Researcher: The target is a ribosomal subunit interface protein from Alphaproteobacteria: MQVILHNHDAVHGFESAQEFAEDVLGRALKGKSDKLTRVEIWISDENSHKGGADDKRCSMEAHPKGRKPVGVKNFAADIPAAIRGAATKLSHALEHELRK

The starting nanobody, numbered sequentially along its chain, is: QVQLVESGGGSVQAGGSLRLSCAASGNTRSIDIMGWFRQAPGKEREGVAALIVFPLRTYYADSVKGRFTVSLDNAKNTVYLQMNSLKPEDTALYYCAADLEYVVIDDVDEVEYSYWGQGTQVTVSA

The predicted pose of the binder on its target:
């Protein structure tokens, strides 16, 4: 399972964001990762136009072998929390999709 | 809860242009995907365009590719449909739709949208 972080500028000052995401997804997707080709990740700061708490967004797409991709999003106050929450949501969405 | 209001419909001669607007209000931060649909009298409603908010992605029906462009003004919570090179067969009631679940799609008709606008009429005369 390959992990692809698309917008590294959004994680400025977080030098190990790729490795952090790989570790979080490796744990959250244990037992599912061999059924995936890749997980793609996008991170943004949403406070410029919509404001409020939890202004970091993490979107993830998992690509199962021979099935449609599964997407999730999560908002949190910081990037590590946004990634962790998105990974948890992705694990749940994959469990449902892979059972079909 | 999300409310959608379309505007910008009207009458135009074939070859002309119109820009439709869809203003969203309410829980707009949670909107993941917005779409444009159309329905001509006696026909089934069909998808025209779709936009995923983040990462930004756009999708079009084959019949409108190269002529229509969907775009987002995030500051105004407004989605636009720029319609160029209009044809009489584009005549329809155009609907905006939105959904709060992130989905990965290949086709404008794949999403079951939860929120719909009232529609705005587009009429293209020969």
């Amino acid at each position: 399972m390959q992990v692809i972080l698309h917008n590294h500028d959004a994680v400025h000052g977080f030098e190990s964001a790729q490795e952090f995401a790989e570790d979080v997804l490796g744990r959250a997707l244990k037992g599912k990762s061999d059924k995936l080709t890749r997980v793609e990740i996008w991170i943004s700061d949403e406070n410029s136009h919509k404001g409020g708490a939890d202004d970091k967004r993490c979107s993830m797409e998992a690509h199962p072998k021979g099935r449609k991709p599964v997407g999730v999003k999560n908002f949190a106050a910081d990037i590590p929390a946004a990634i962790r929450g998105a990974a948890t949501k992705l694990s749940h969405a994959l469990e449902h999709e892979l059972r079909k | 809860q999300v409310q959608l209001v379309e505007s910008g419909g009207g009458s135009v001669q074939a070859g002309g242009s119109l820009r439709l607007s869809c203003a969203a209000s309410g829980n707009t931060r949670s909107i993941d995907i917005m779409g444009w649909f159309r329905q001509a009298p006696g026909k089934e409603r069909e998808g025209v365009a779709a936009l995923i908010v983040f990462p930004l992605r756009t999708y079009y029906a084959d019949s409108v590719k190269g002529r229509f462009t969907v775009s987002l003004d995030n500051a105004k919570n407004t989605v636009y449909l720029q319609m160029n090179s209009l044809k009489p067969e584009d005549t329809a009631l155009y609907y905006c739709a939105a959904d709060l679940e992130y989905v990965v799609i290949d086709d404008v008709d794949e999403v079951e949208y939860s929120y719909w606008g009232q529609g705005t009429q587009v009429t293209v005369s020969a």

Modeller: All structures and binding outcomes here are computed predictions, not assay measurements.

Researcher: What happens with binder Arg57 to Lys in CDR2, plus Tyr102 to Asp in CDR3?

Modeller: The pair is predicted to be harmful, and no reliable pose emerges. In the parent, binder Arg57 forms a salt bridge with target Glu61, while Tyr102 hydrogen-bonds to Glu61 and rests against it, Gly71 and Val72. Asp may be repelled by that glutamate, but either mutation could be responsible.

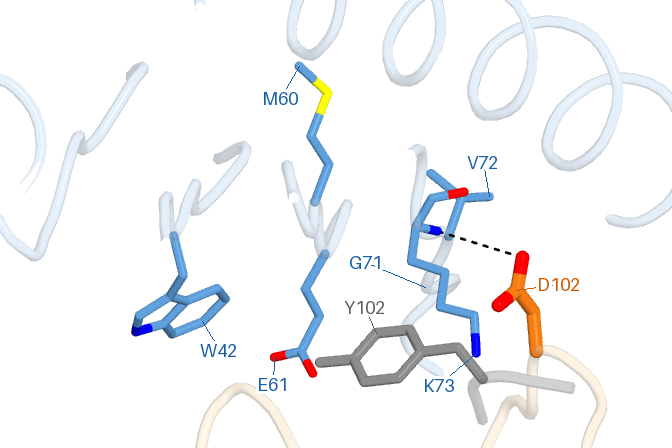
Binder Tyr102 to Asp near target Glu61, Gly71 and Val72, with the old side chain gray, the new one orange and target residues blue. Each close-up shows one of several predicted models, with close polar atoms joined by dashes; some don't hold up in repeat predictions, and the text doesn't count them.

Researcher: What about Asp32 to Asn in CDR1, Ile52 to Lys in CDR2 and Glu110 to Asp in CDR3?

Modeller: Together they are predicted to be helpful, so this design becomes the parent. Asn32 replaces salt bridges to target Arg57 and Lys73 with hydrogen bonds, and Asp110 gives up the bridge to target Lys68. Lys52 pairs with target Glu61, where Ile made no lasting contact, and binder Tyr102 now touches target Ser59. The new charge pair may help, though it is not isolated.

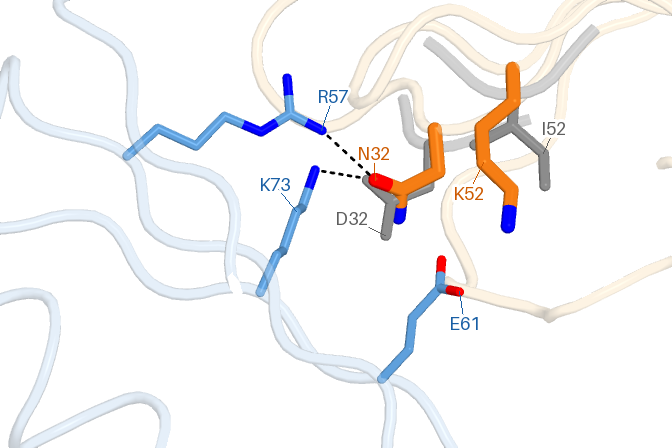
Binder Asp32 to Asn and Ile52 to Lys, with target Arg57, Glu61 and Lys73.

Researcher: And Ser30 to Trp in CDR1, with binder Arg57 to Asn?

Modeller: This is predicted to be very harmful. Ser30 made a backbone hydrogen bond to target Lys73, which a bulky ring might disturb, and neutral Asn cannot keep the salt bridge to target Glu61. With no dependable pose, both explanations are tentative.

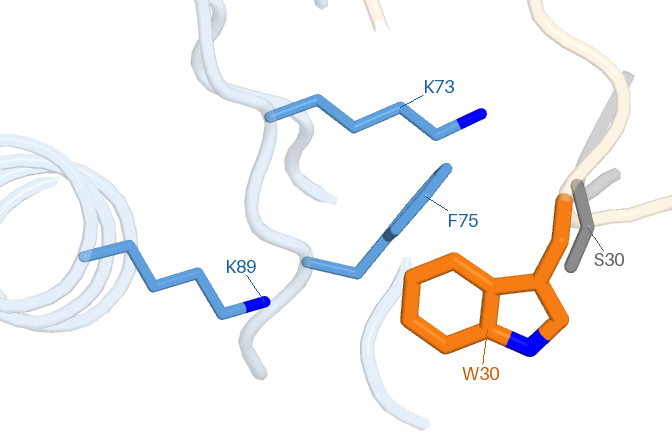
Binder Ser30 to Trp, with target Lys73, Phe75 and Lys89.

Researcher: How does Ile105 to Pro in CDR3 fare?

Modeller: It is predicted to be severely harmful, leaving the binding mode uncertain. Ile105 had no stable contact with the target, so contacts don't explain it. Proline restricts the backbone and may alter this parent's loop.

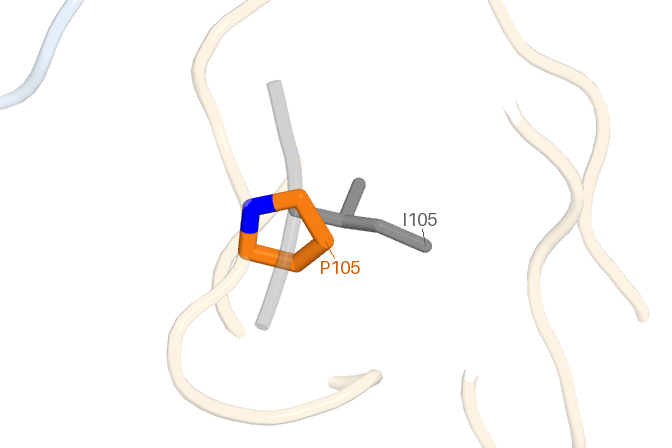
Binder Ile105 to Pro, with no target residue close enough to draw.

Researcher: What of Thr28 to Val in CDR1 and Asp99 to His in CDR3?

Modeller: These are predicted to be helpful and are carried forward. Thr28 only grazed target Lys50, and Val28, His99 and the former Asp99 all lack steady contacts. Binder Leu100 gains a backbone hydrogen bond to target Lys73, while Asn32 loses its hold on Lys73 and Lys52 its bridge to target Glu61. The benefit may come indirectly, through how the loops sit.

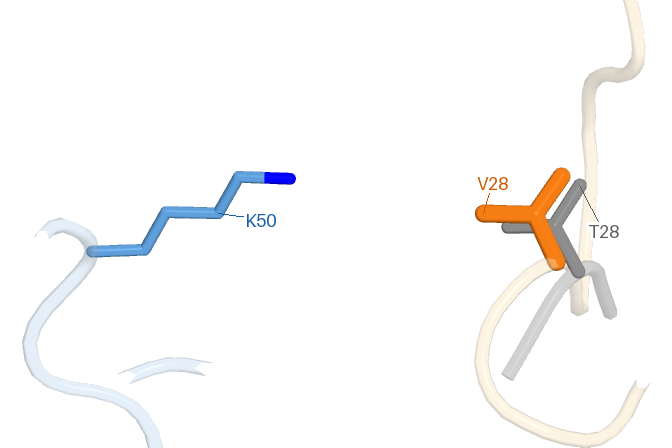
Binder Thr28 to Val, with target Lys50.

Researcher: Suppose Ser30 to Lys is combined with Tyr102 to Phe?

Modeller: That design is predicted to be very harmful, with no trustworthy pose. Phe lacks the hydroxyl for bonding to target Glu61, and Lys30 brings positive charge near target Lys73, which Ser30's backbone bonded to. Either could matter.

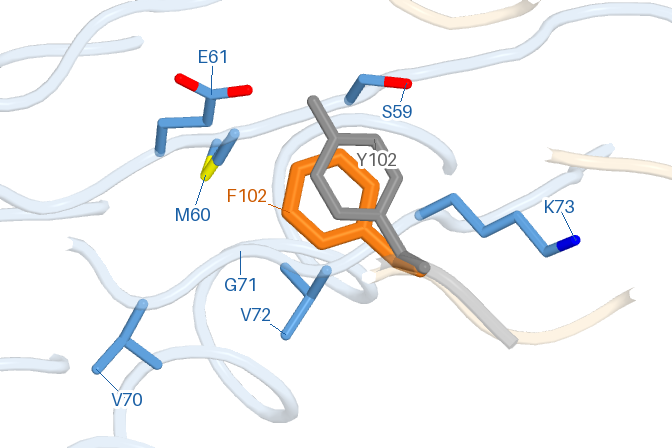
Binder Tyr102 to Phe, laid onto the parent's pose, with target Ser59, Glu61, Val72 and Lys73.

Researcher: What does binder Arg57 to Ala do alone?

Modeller: It is predicted to be harmful. The salt bridge to target Glu61 disappears, as does the backbone hydrogen bond from binder Phe54 to target Ser59. Binder Lys52 pairs with Glu61 instead, but apparently cannot make up for the arginine.

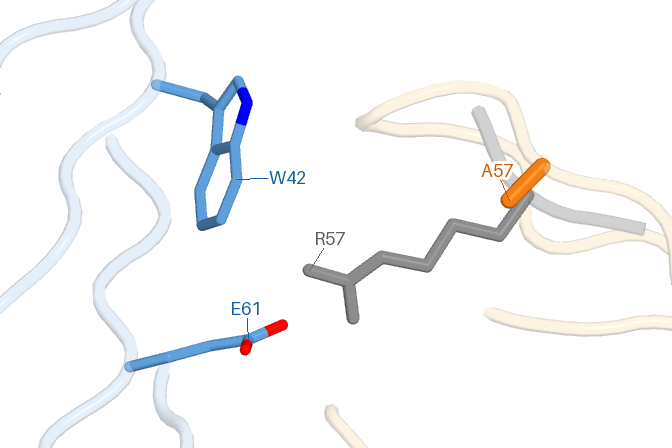
Binder Arg57 to Ala, with target Trp42 and Glu61.

Researcher: And Ile105 to Pro, Asp106 to Glu and Asp109 to Asn, all in CDR3?

Modeller: The trio is predicted to be helpful and gives the new parent. None of these positions holds the target before or after, so contacts offer no explanation. Pro105 alone was harmful in an earlier parent, which suggests that its effect depends on the surrounding sequence.

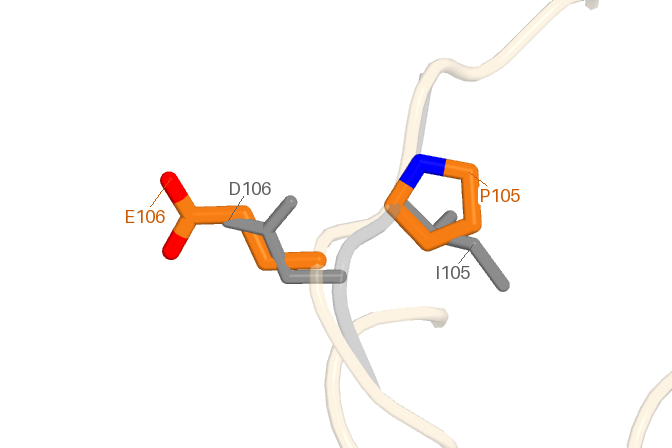
Binder Ile105 to Pro and Asp106 to Glu, with no target residue near enough to draw.

Researcher: What about Tyr102 to Glu?

Modeller: This mutation is predicted to be strongly harmful. Glu102 forms a salt bridge with target Arg57 and still touches Gly71, Val72 and Lys73, but loses tyrosine's contacts with Ser59 and Glu61. Binder Phe54 also loses its backbone bond to Ser59. A charge pair seems a poor trade for the ring and hydroxyl.

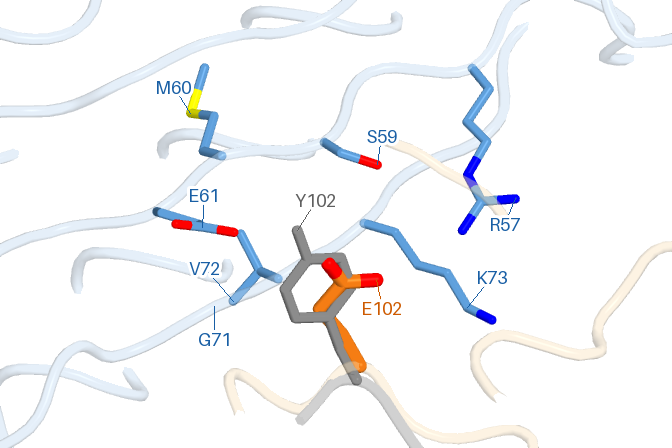
Binder Tyr102 to Glu, with target Arg57, Ser59, Glu61 and Lys73.

Researcher: And the opposite charge, Tyr102 to Arg?

Modeller: It too is predicted to be very harmful, and its placement is unresolved. Arginine could in principle pair with target Glu61, but probably cannot reproduce tyrosine's fit across the strands.

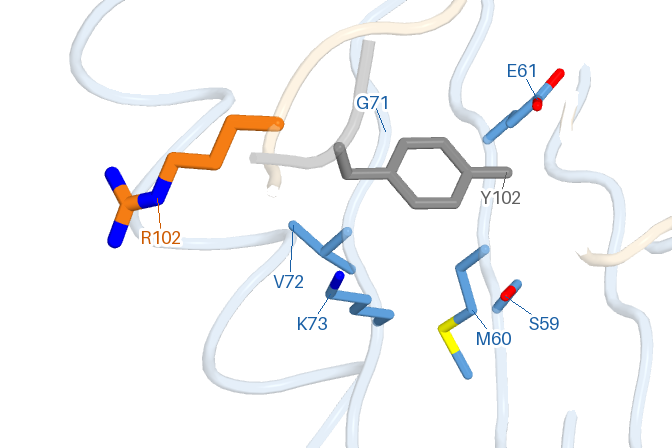
Binder Tyr102 to Arg, laid onto the parent's pose, with target Ser59, Glu61, Val72 and Lys73.

Researcher: How about Arg29 to Val in CDR1, with binder Arg57 to Ser?

Modeller: The combination is predicted to be highly harmful. Arg29 hydrogen-bonded to the backbone of target Ala53 and Asp54 and lay against Phe75, whereas short, nonpolar Val touches Lys50 instead. Ser57 repeats the alanine pattern: binder Lys52 takes over target Glu61, and Phe54 loses its bond to target Ser59. Both substitutions probably contribute.

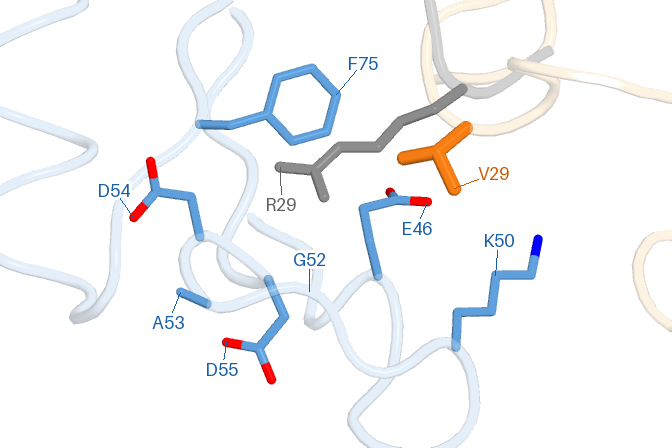
Binder Arg29 to Val, with target Lys50, Ala53, Asp54 and Phe75.

Researcher: What happens with Tyr102 to Ala?

Modeller: It is predicted to be very harmful. Alanine retains contact only with target Gly71 and Val72. The backbone bond to target Lys73 from binder Leu100 gives way to ones from Arg29 and Ile31, and Asp110 pairs with target Lys68. These gains apparently cannot replace tyrosine's broad coverage.

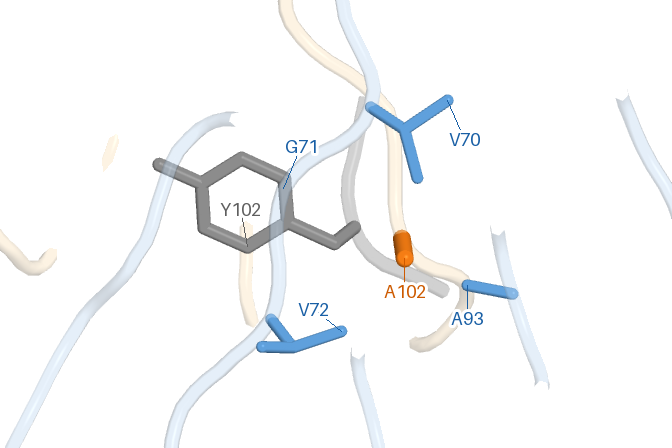
Binder Tyr102 to Ala, with the old binder laid onto the new pose, near target Gly71 and Val72.

Researcher: And Pro55 to Ser in CDR2?

Modeller: That is predicted to be severely harmful, with no convincing pose. Pro55 sat against target Trp42. Proline rings pack well on aromatic faces and stiffen loops, and serine likely supplies neither benefit.

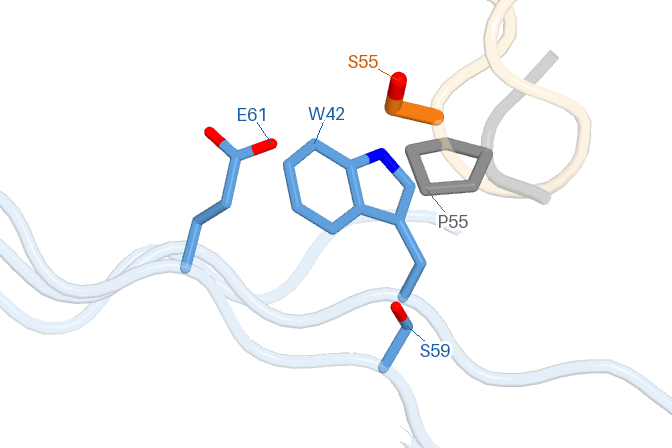
Binder Pro55 to Ser, with target Trp42, Ser59 and Glu61.

Researcher: What does Asn32 to Asp do?

Modeller: This reversion is predicted to be helpful, and it joins the parent. Asn32 only brushed target Lys73, while Asp forms a salt bridge with it. That seems to outweigh losing binder Phe54's backbone bond to target Ser59. It also suggests that Asn32 was not what helped the earlier triple mutation.

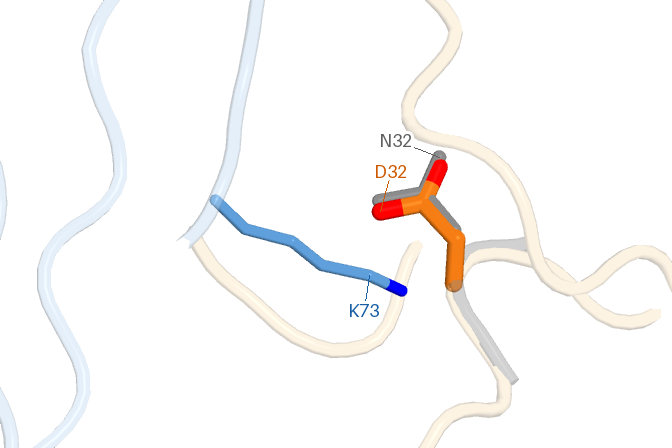
Binder Asn32 to Asp, with target Lys73.

Researcher: What about Val28 to Thr, Lys52 to Arg and Asp110 to Glu?

Modeller: As a set, they are predicted to be very harmful. Position 28 stays free of the target, and Arg52 loses lysine's faint contact with target Glu61. The longer Glu110 regains a salt bridge to target Lys68, and binder Asp32 adds one to target Arg57. The contacts don't account for the decline.

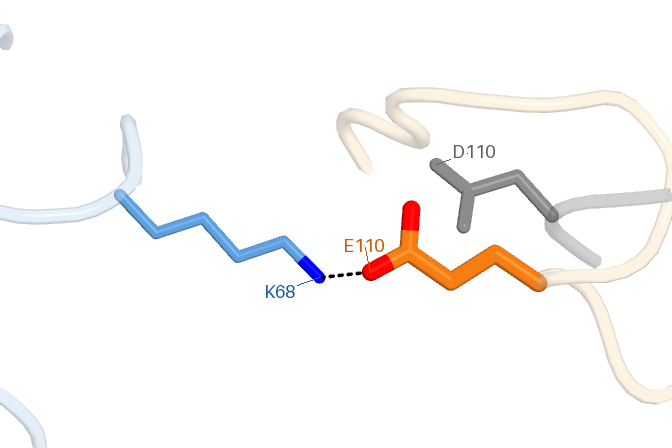
Binder Asp110 to Glu, with target Lys68.

Researcher: And Pro55 to Thr?

Modeller: It is predicted to be strongly harmful. Thr still meets target Trp42, but binder Arg29 loses its bond to target Ala53, Asp32 its bridge to Lys73, and Tyr102 its packing against Glu61. Together with the serine result, this suggests that proline's shape helps seat the whole binder.

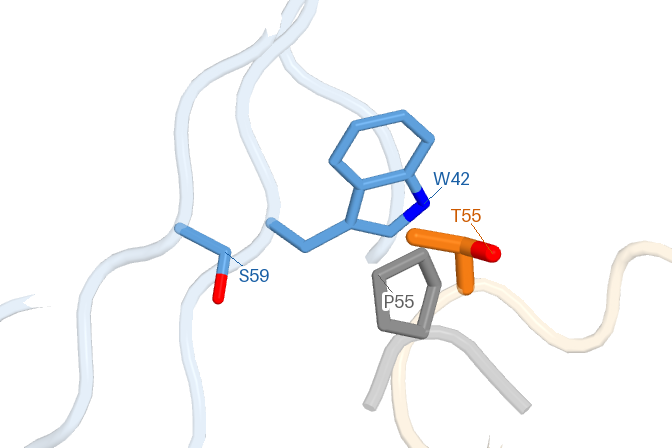
Binder Pro55 to Thr, with target Trp42 and Ser59.

Researcher: Which design is best overall?

Modeller: The one produced by Asn32 to Asp, which has a confidently modelled interface and is predicted to bind far better than the start. It carries Val28, Lys52, His99, Pro105, Glu106, Asn109 and Asp110: QVQLVESGGGSVQAGGSLRLSCAASGNVRSIDIMGWFRQAPGKEREGVAALKVFPLRTYYADSVKGRFTVSLDNAKNTVYLQMNSLKPEDTALYYCAAHLEYVVPEDVNDVEYSYWGQGTQVTVSA

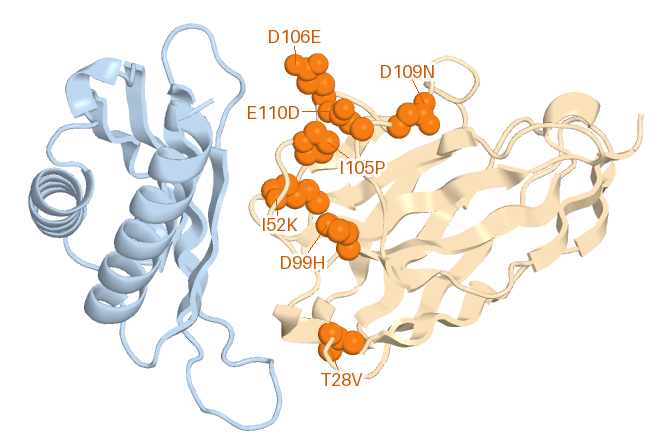
The final complex, with the target pale blue, the binder pale orange and side chains that differ from the start as orange spheres.

Researcher: What does this target want from a binder?

Modeller: The predictions favor ring-shaped side chains against its strands. Binder Tyr102 covers target Ser59, Glu61 and Gly71 through Lys73, and hydrogen-bonds to Glu61. Binder Pro55 rests on target Trp42. Binder Phe54 covers target Trp42 through Ser44, Arg57 and Ser59, and Val104 touches Glu61 and Pro69, though neither binder position was varied.

Around these, they favor binder Arg57 opposite target Glu61, and Asp32 opposite target Lys73, which also takes backbone bonds from binder Ser30 and Leu100. Long, polar Arg29 reaches the target's Ala53 and Asp54 backbone, although positions 29 and 30 were changed only alongside other mutations.

They argue against small or charged replacements for Tyr102, polar replacements for Pro55, and shortening binder Arg57. Extra salt bridges do not guarantee better predicted binding, and residues away from the interface are best judged in the context of their own parent.